# Tuning a minibinder against a putative acetyltransferase

The target is a putative acetyltransferase from Actinomycetes: MTGLEVRPAQETDRTSVRRVVEAAFGEEGERVADLVEALHAARRVQLSLVAEVDGAVAGHVQLNHSWVDAREALVDVLVLSPLSVAPAHQRSGLGTTLVATALAAARESGAPAVFLEGAPGYYGARGFGRASEHGFERPSVRIPDPAFQVALLPAHEAWMTGRLVYCDPFWAHDCVGLRDPLLAELEERLG

The starting binder has 65 residues: MRRLREHYEALTEAVENGELTKKEFAQLMLSILYAFERAGIPPDLSDEELDEIYNIIYEELYGRY

The two are predicted to dock like this:
Amino acid sequence: MTGLEVRPAQETDRTSVRRVVEAAFGEEGERVADLVEALHAARRVQLSLVAEVDGAVAGHVQLNHSWVDAREALVDVLVLSPLSVAPAHQRSGLGTTLVATALAAARESGAPAVFLEGAPGYYGARGFGRASEHGFERPSVRIPDPAFQVALLPAHEAWMTGRLVYCDPFWAHDCVGLRDPLLAELEERLG
Amino acid sequence: MRRLREHYEALTEAVENGELTKKEFAQLMLSILYAFERAGIPPDLSDEELDEIYNIIYEELYGRY
Repeated sequence: MTGLEVRPAQETDRTSVRRVVEAAFGEEGERVADLVEALHAARRVQLSLVAEVDGAVAGHVQLNHSWVDAREALVDVLVLSPLSVAPAHQRSGLGTTLVATALAAARESGAPAVFLEGAPGYYGARGFGRASEHGFERPSVRIPDPAFQVALLPAHEAWMTGRLVYCDPFWAHDCVGLRDPLLAELEERLG
Repeated sequence: MRRLREHYEALTEAVENGELTKKEFAQLMLSILYAFERAGIPPDLSDEELDEIYNIIYEELYGRY
């Protein structure tokens, strides 16, 4: 397919972005789409990109402002969330292109780091690594260490370590880490 | 007491046999891993095996690309 274009999202893309997010996240789609709207309303969105295939929005990625609570200062950082690719276009390289484009834009913006919660293998192949190996602490125990990842950018300095603090909409929409619907039953059985 | 590896092997076999979906595997393994972590029981799986499990968990329960 030669009709791929990645570009900044515009206000006229909002309905299409919601549709792609909802389709990509299935049962969680409505909550994640509401998070996207809440991040915009809170003015936390630093970058929003869409991927068009043959003129139709087929993918979306967003970088959102958050912090690392370092000993020296509160450090402005970015969180990549969500990354969404329409089901018909999944596993076609769109996600790779969106992530690469987002990281390039983050670098140009002077951000020291981009964080995410996600599949270790997917993001490990795309410029991310375990954030704990660089002195960062996860914002919640519900984010397993292998899923807590960072891409360090040229503006990063060694003193910039500490706990990642997600901006409020992530918490208000219950989008930090994964909930465990079976935990109580399993704890009883594990004794 | 059943070990984490025993859970991993049984659930993997169940998926291979069509008795569980990948999503069900993800839900069960996430719960088991959290239970072991809260109990302070070190996992008896390699880093590679754990990464593979979390790849499945996030692909099934978080988002698709």

The site is made largely of loops. The binder's second helix lies against target R138, R142 and the stretch from L178 to E187. Its third helix covers target E117 to G121 and P144 to A147, and its tail reaches target A24, L83 and Y122.

All structures and effects on binding here are computed predictions, not measurements. Each step mutates the parent, meaning the best design so far.

## 1. R64E

In the binder's tail, R64 makes a backbone hydrogen bond with target A24. What does R64E do to binding?

Result: It weakens predicted binding, so the parent stays. E64 only grazes the target, and binder R38 loses its salt bridge to target E187. A negative charge may be unwelcome at this spot.

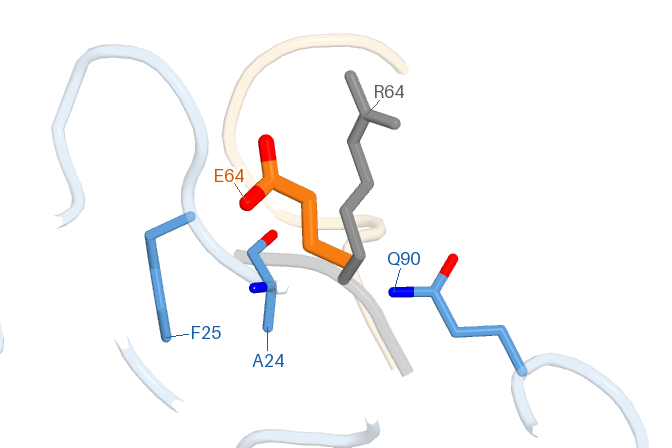
R64E beside target A24, F25 and Q90, with the old side chain gray, the new one orange and target residues blue. Throughout, dashed lines are the polar contacts of just the one model drawn; the description keeps to bonds found in a majority of the models.

## 2. R64L

Leucine offers an uncharged replacement for the same arginine by target A24. Is binding better after R64L, or not?

Result: Not better; it is predicted to be about the same, and the parent stays. The backbone bond to target A24 goes, as does that between binder Y65 and target R91, suggesting that neither is essential.

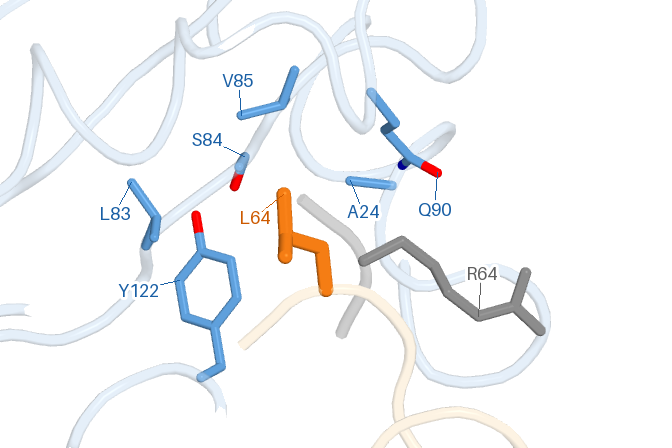
R64L with target A24, L83, V85 and Q90.

## 3. Y62R

Y62, in the binder's third helix, rests against target L178. Could Y62R cost the binder some of its grip?

Result: No, the modelled grip tightens, and this becomes the parent. R62 still touches target L178, adding a salt bridge to E117 and a hydrogen bond to the G177 backbone. Arginine's long stem probably preserves the packing while its charged tip finds new partners.

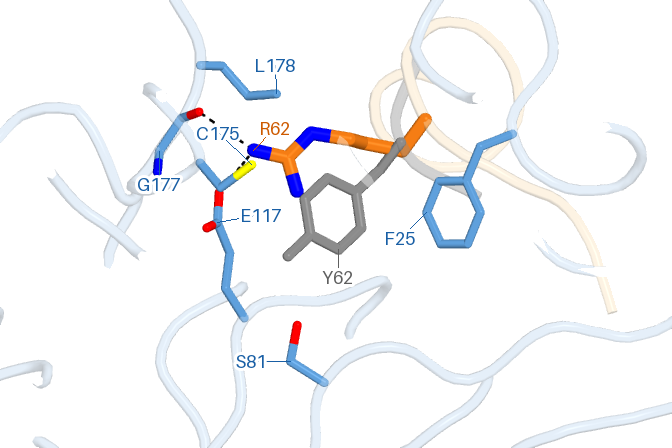
Y62R with target E117, G177 and L178.

## 4. Y58F and L61W

In the third helix, binder Y58 hydrogen-bonds to target E117 and nestles against E117 to A119, A147 and L178. Binder L61 grazes target E28. Would Y58F with L61W be expected to raise or lower binding?

Result: Lower it sharply, most likely; the parent stays. The binder cannot be placed reliably. Losing tyrosine's hydroxyl or adding tryptophan's bulk could each be responsible.

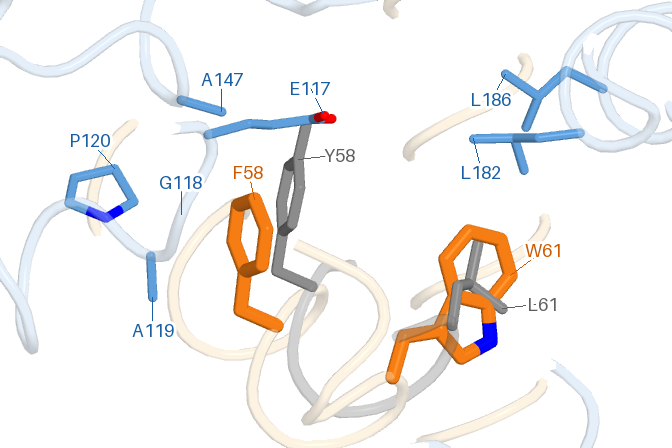
Y58F and L61W with target E117, A119, A147 and L182.

## 5. L30F and R38H

In the second helix, binder L30 lies against target L178 and P181, while binder R38 brushes target D180. What do L30F and R38H do to binding?

Result: They greatly weaken predicted binding and are dropped. The binder shifts: F30 meets target P144, L182 and L186, H38 has no stable partner, and binder S31 and Y34 lose their hydrogen bonds to the target. The larger ring may displace the helix, though R38H could contribute.

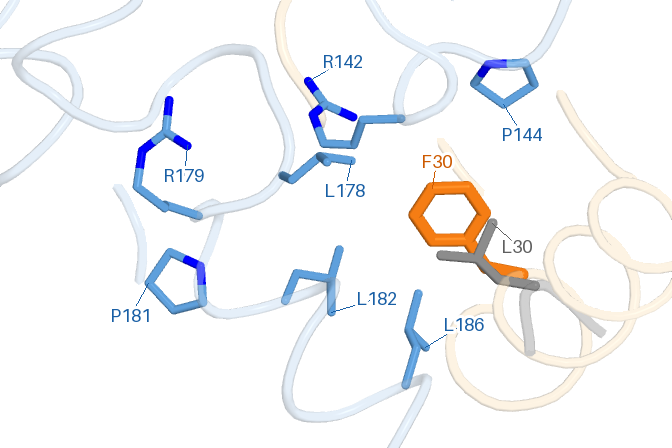
L30F with target P144, L178, P181, L182 and L186.

## 6. I57K and Y58F

Binder I57 skims target L178, next to the binder's Y58 and its bond to target E117. Is binding better after I57K and Y58F, or not?

Result: Not. It is predicted to be far worse, with no dependable docking, and the parent stays. Y58F is shared with step 4, which casts suspicion on the missing hydroxyl without clearing the lysine.

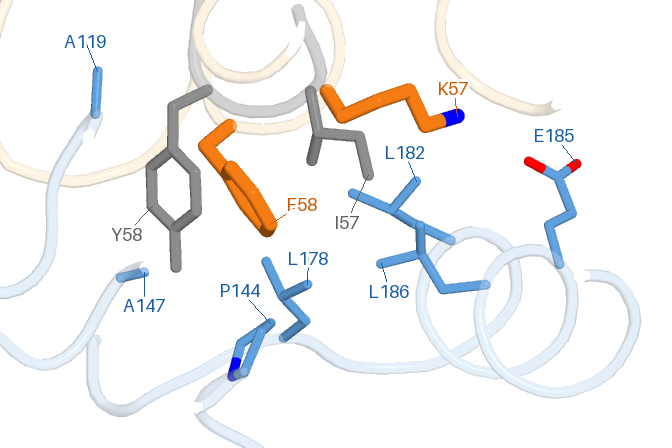
I57K and Y58F with target A119, P144, A147 and L178.

## 7. E37K and R64T

Binder E37, in the second helix, forms a salt bridge with target R138. Binder R64 now bonds through its backbone to target Q90 and sits near the like-charged R91. Could E37K and R64T loosen the grip?

Result: No, the computed grip stays about as before, and the parent is kept. K37 hydrogen-bonds to the target's V141 backbone, T64 makes only light contact, and binder Y34 loses its bond to target R142. The salt bridge seems dispensable, unless the changes offset each other.

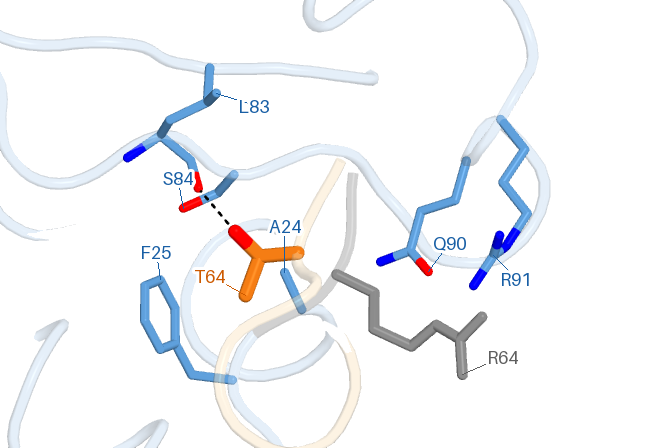
R64T with target A24, L83, Q90 and R91.

## 8. Y34D

Y34, in the binder's second helix, hydrogen-bonds to the backbones of target R142 and L178 and leans on L178 and D180. Relative to the parent, would Y34D raise or lower binding?

Result: Lower it, by prediction, so the parent stays. D34 loses those contacts and sits near target D180. Aspartate is probably too short to reach the backbone, and the neighbouring acids should repel.

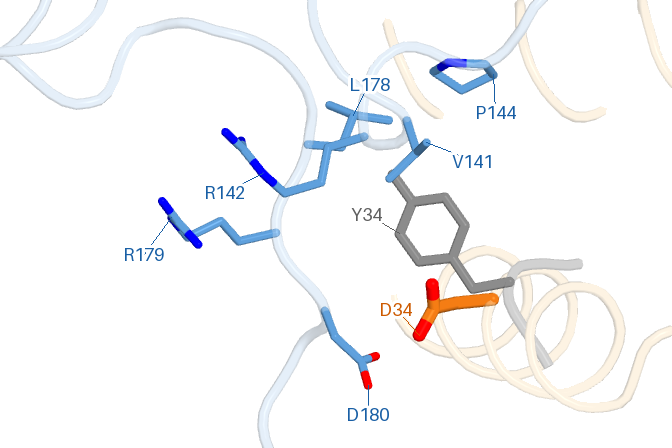
Y34D with target R142, L178 and D180.

## 9. Y34R and N55V

Binder Y34 spans target R142 and L178, while N55, in the binder's third helix, hydrogen-bonds to the target's G121 backbone. What do Y34R and N55V do to binding?

Result: They weaken predicted binding severely, and the pair is discarded. No trustworthy arrangement emerges. Valine's side chain cannot hydrogen-bond to target G121, a possible cause, but this step cannot separate the mutations.

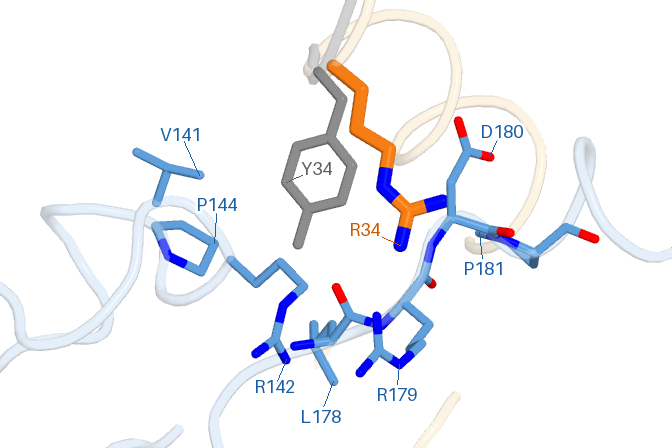
Y34R laid onto the parent's pose, with target R142, L178 and D180.

## 10. Q27F and Y34E

In the second helix, binder Q27 rests on target P181, and binder Y34 lies against target L178 and D180. Is binding better after Q27F and Y34E, or not?

Result: Not. The prediction is much worse, and the parent stays. The binder's position is too uncertain to read contacts. As in step 8, an acid near target D180 may be repelled, though the phenylalanine could also interfere.

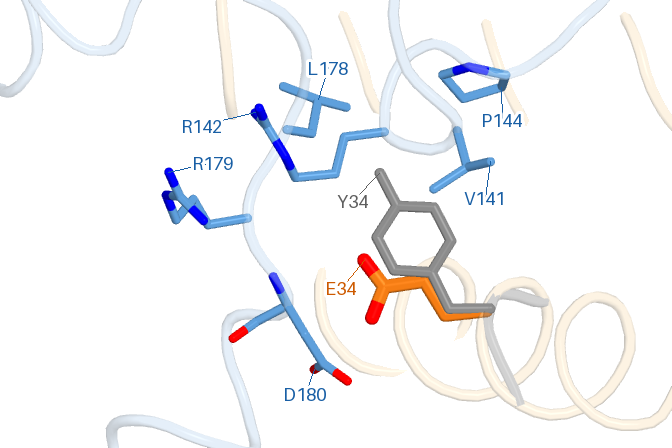
Y34E laid onto the parent's pose, with target R142, L178 and D180.

## 11. Q27S and L61F

Binder Q27 contacts target P181, and binder L61 only just reaches target E28. Could Q27S and L61F cost some grip?

Result: Yes, the modelled grip loosens, and neither is kept. S27 hydrogen-bonds to target D180 and the L183 backbone, while F61 makes little contact. Binder S31 and Y34 lose their hydrogen bonds to the target, so the new bonds may come at the expense of more useful ones.

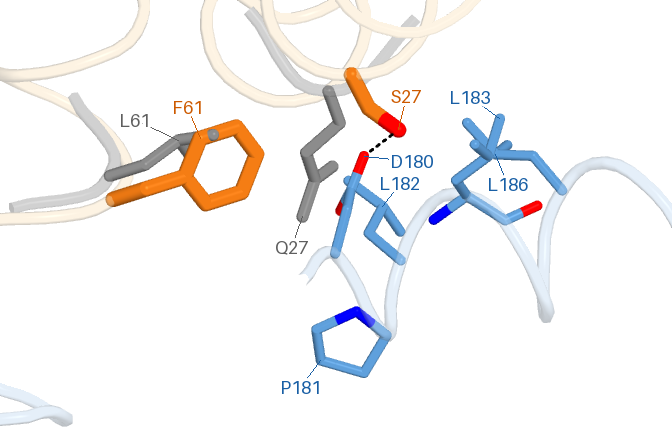
Q27S and L61F with target D180, P181 and L183.

## 12. Y34R and D47S

Binder Y34 bonds to the backbones of target R142 and L178. D47, in the binder's third helix, brushes target R130. Would Y34R with D47S be expected to raise or lower binding?

Result: Raise it, most likely, making this the parent. R34 keeps the backbone bonds and adds a salt bridge to target D180, despite the positive R142 nearby. S47 has no steady contact, and binder S31 loses its bond to target D180. The new salt bridge is a plausible cause, though not isolated. Since arginine is tolerated here, N55V becomes the likelier problem in step 9.

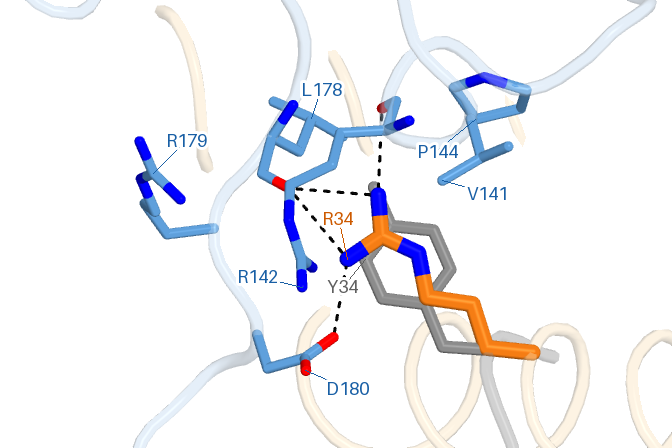
Y34R with target R142, L178 and D180.

## 13. N55S and R64G

Binder N55 touches target A119 and bonds to the G121 backbone. In this parent, binder R64 pairs backbone to backbone with target A24. What do N55S and R64G do to binding?

Result: They strengthen predicted binding, and both are carried forward. S55 retains the bond to target G121, while G64 makes backbone bonds with target A24 and V85. Glycine's flexibility may let the tail fit more closely, although serine could share the credit.

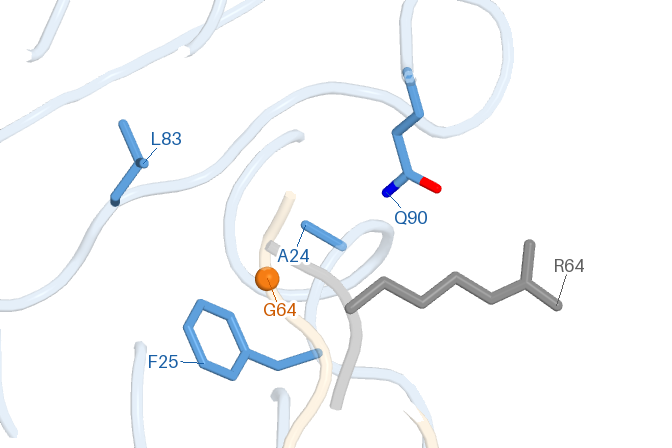
R64G with target A24, F25, L83 and Q90.

## 14. I57D and Y65L

Binder I57 lightly contacts target L178. The binder's terminal Y65 lies against target Y122 and bonds through its backbone to target Q90. Is binding better after I57D and Y65L, or not?

Result: Not. Computed binding is far worse, with no credible placement, so the parent stays. An acid near the nonpolar target L178, or the loss of the terminal ring, might explain it.

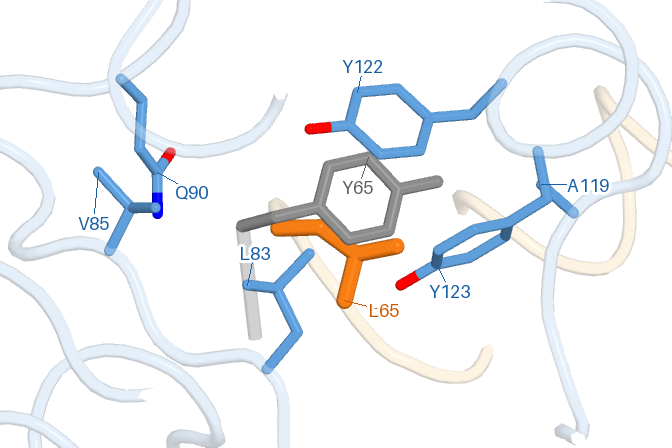
Y65L with target L83, Q90 and Y122.

## 15. E37L and Y65L

Binder E37 pairs with target R138, and binder Y65 with target Y122. Could E37L and Y65L cost the binder some grip?

Result: Yes, the predicted grip loosens greatly, and both are dropped. Again the binder has no reliable position. Because the E37 salt bridge was expendable in step 7, Y65L is the stronger suspect.

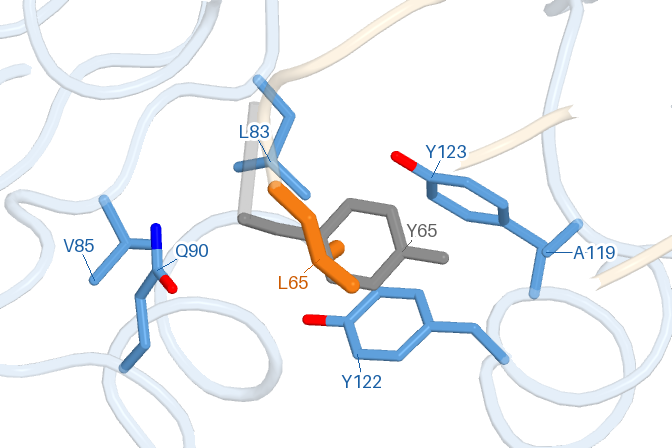
Y65L with target V85, Q90, Y122 and Y123.

## 16. R34Y and Y65R

Binder R34 engages target D180 and the R142 and L178 backbones, while binder Y65 meets target Q90 and Y122. Would R34Y with Y65R be expected to raise or lower binding?

Result: Lower it, most likely; the parent stays. The restored Y34 merely grazes target V141, and R65 keeps its contact with target Y122 but not Q90. Binder Q27 and L30 leave target P181, and binder G64 loses its bond to target V85. Disturbances in both regions probably contribute.

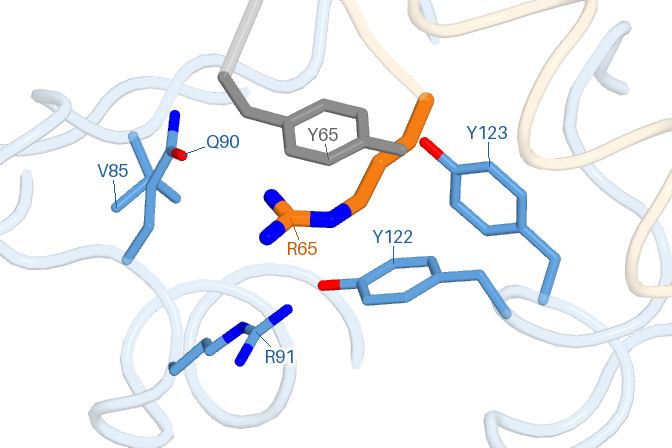
Y65R with target Q90, R91 and Y122, the parent laid onto the new pose.

## 17. Y58F and R62M

Binder Y58 and R62 both hold target E117, by a hydrogen bond and a salt bridge respectively, and the arginine also touches target F25. What do Y58F and R62M do to binding?

Result: They weaken predicted binding drastically and are not kept. F58 preserves the ring's packing and M62 lies against target F25 and L178, but the polar bonds to E117 vanish, as does binder Y65's bond to target Q90. Packing alone apparently cannot make up for leaving that acid without these partners.

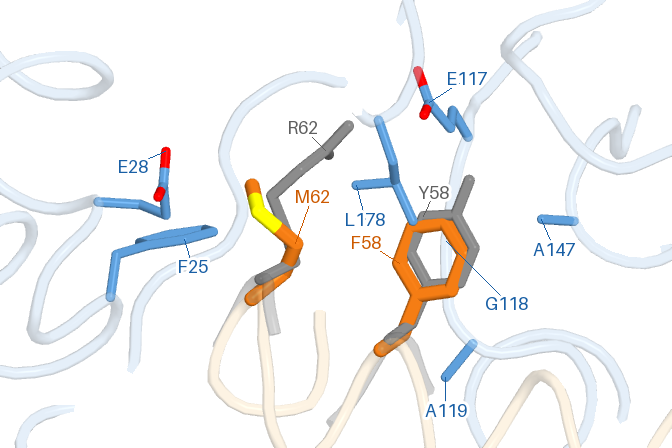
Y58F and R62M with target F25, E117 and L178.

## What this target wants

The best design comes from step 13. It carries Y34R, D47S, N55S, Y62R and R64G, has a confidently modelled interface, and is predicted to bind far better than the start.

Its sequence is: MRRLREHYEALTEAVENGELTKKEFAQLMLSILRAFERAGIPPDLSSEELDEIYSIIYEELRGGY

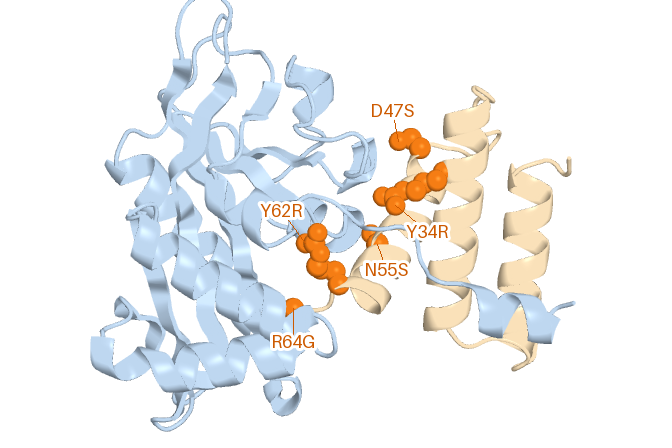
The final complex, with the target pale blue, the binder pale orange and side chains that differ from the start as orange spheres.

The predictions favor polar partners for the target's acids, supported by packing around target L178. Arginine at binder position 62 and tyrosine at 58 serve target E117, while arginine at 34 serves target D180 and the nearby backbone. Among the gains, only Y62R is tested alone.

They also favor a small hydrogen-bonding side chain at binder position 55 for target G121, glycine at 64 for backbone pairing with target A24 and V85, and tyrosine at 65 against target Y122. Binder Q27 and L30 are best left against target P181, whereas position 37 appears more forgiving.

The predictions argue against acids at binder positions 34 and 64. With less certainty, because the evidence comes from paired mutations, they also disfavor phenylalanine at 27, 30 or 58, valine at 55, aromatic rings at 61, and replacing the terminal tyrosine with leucine or arginine.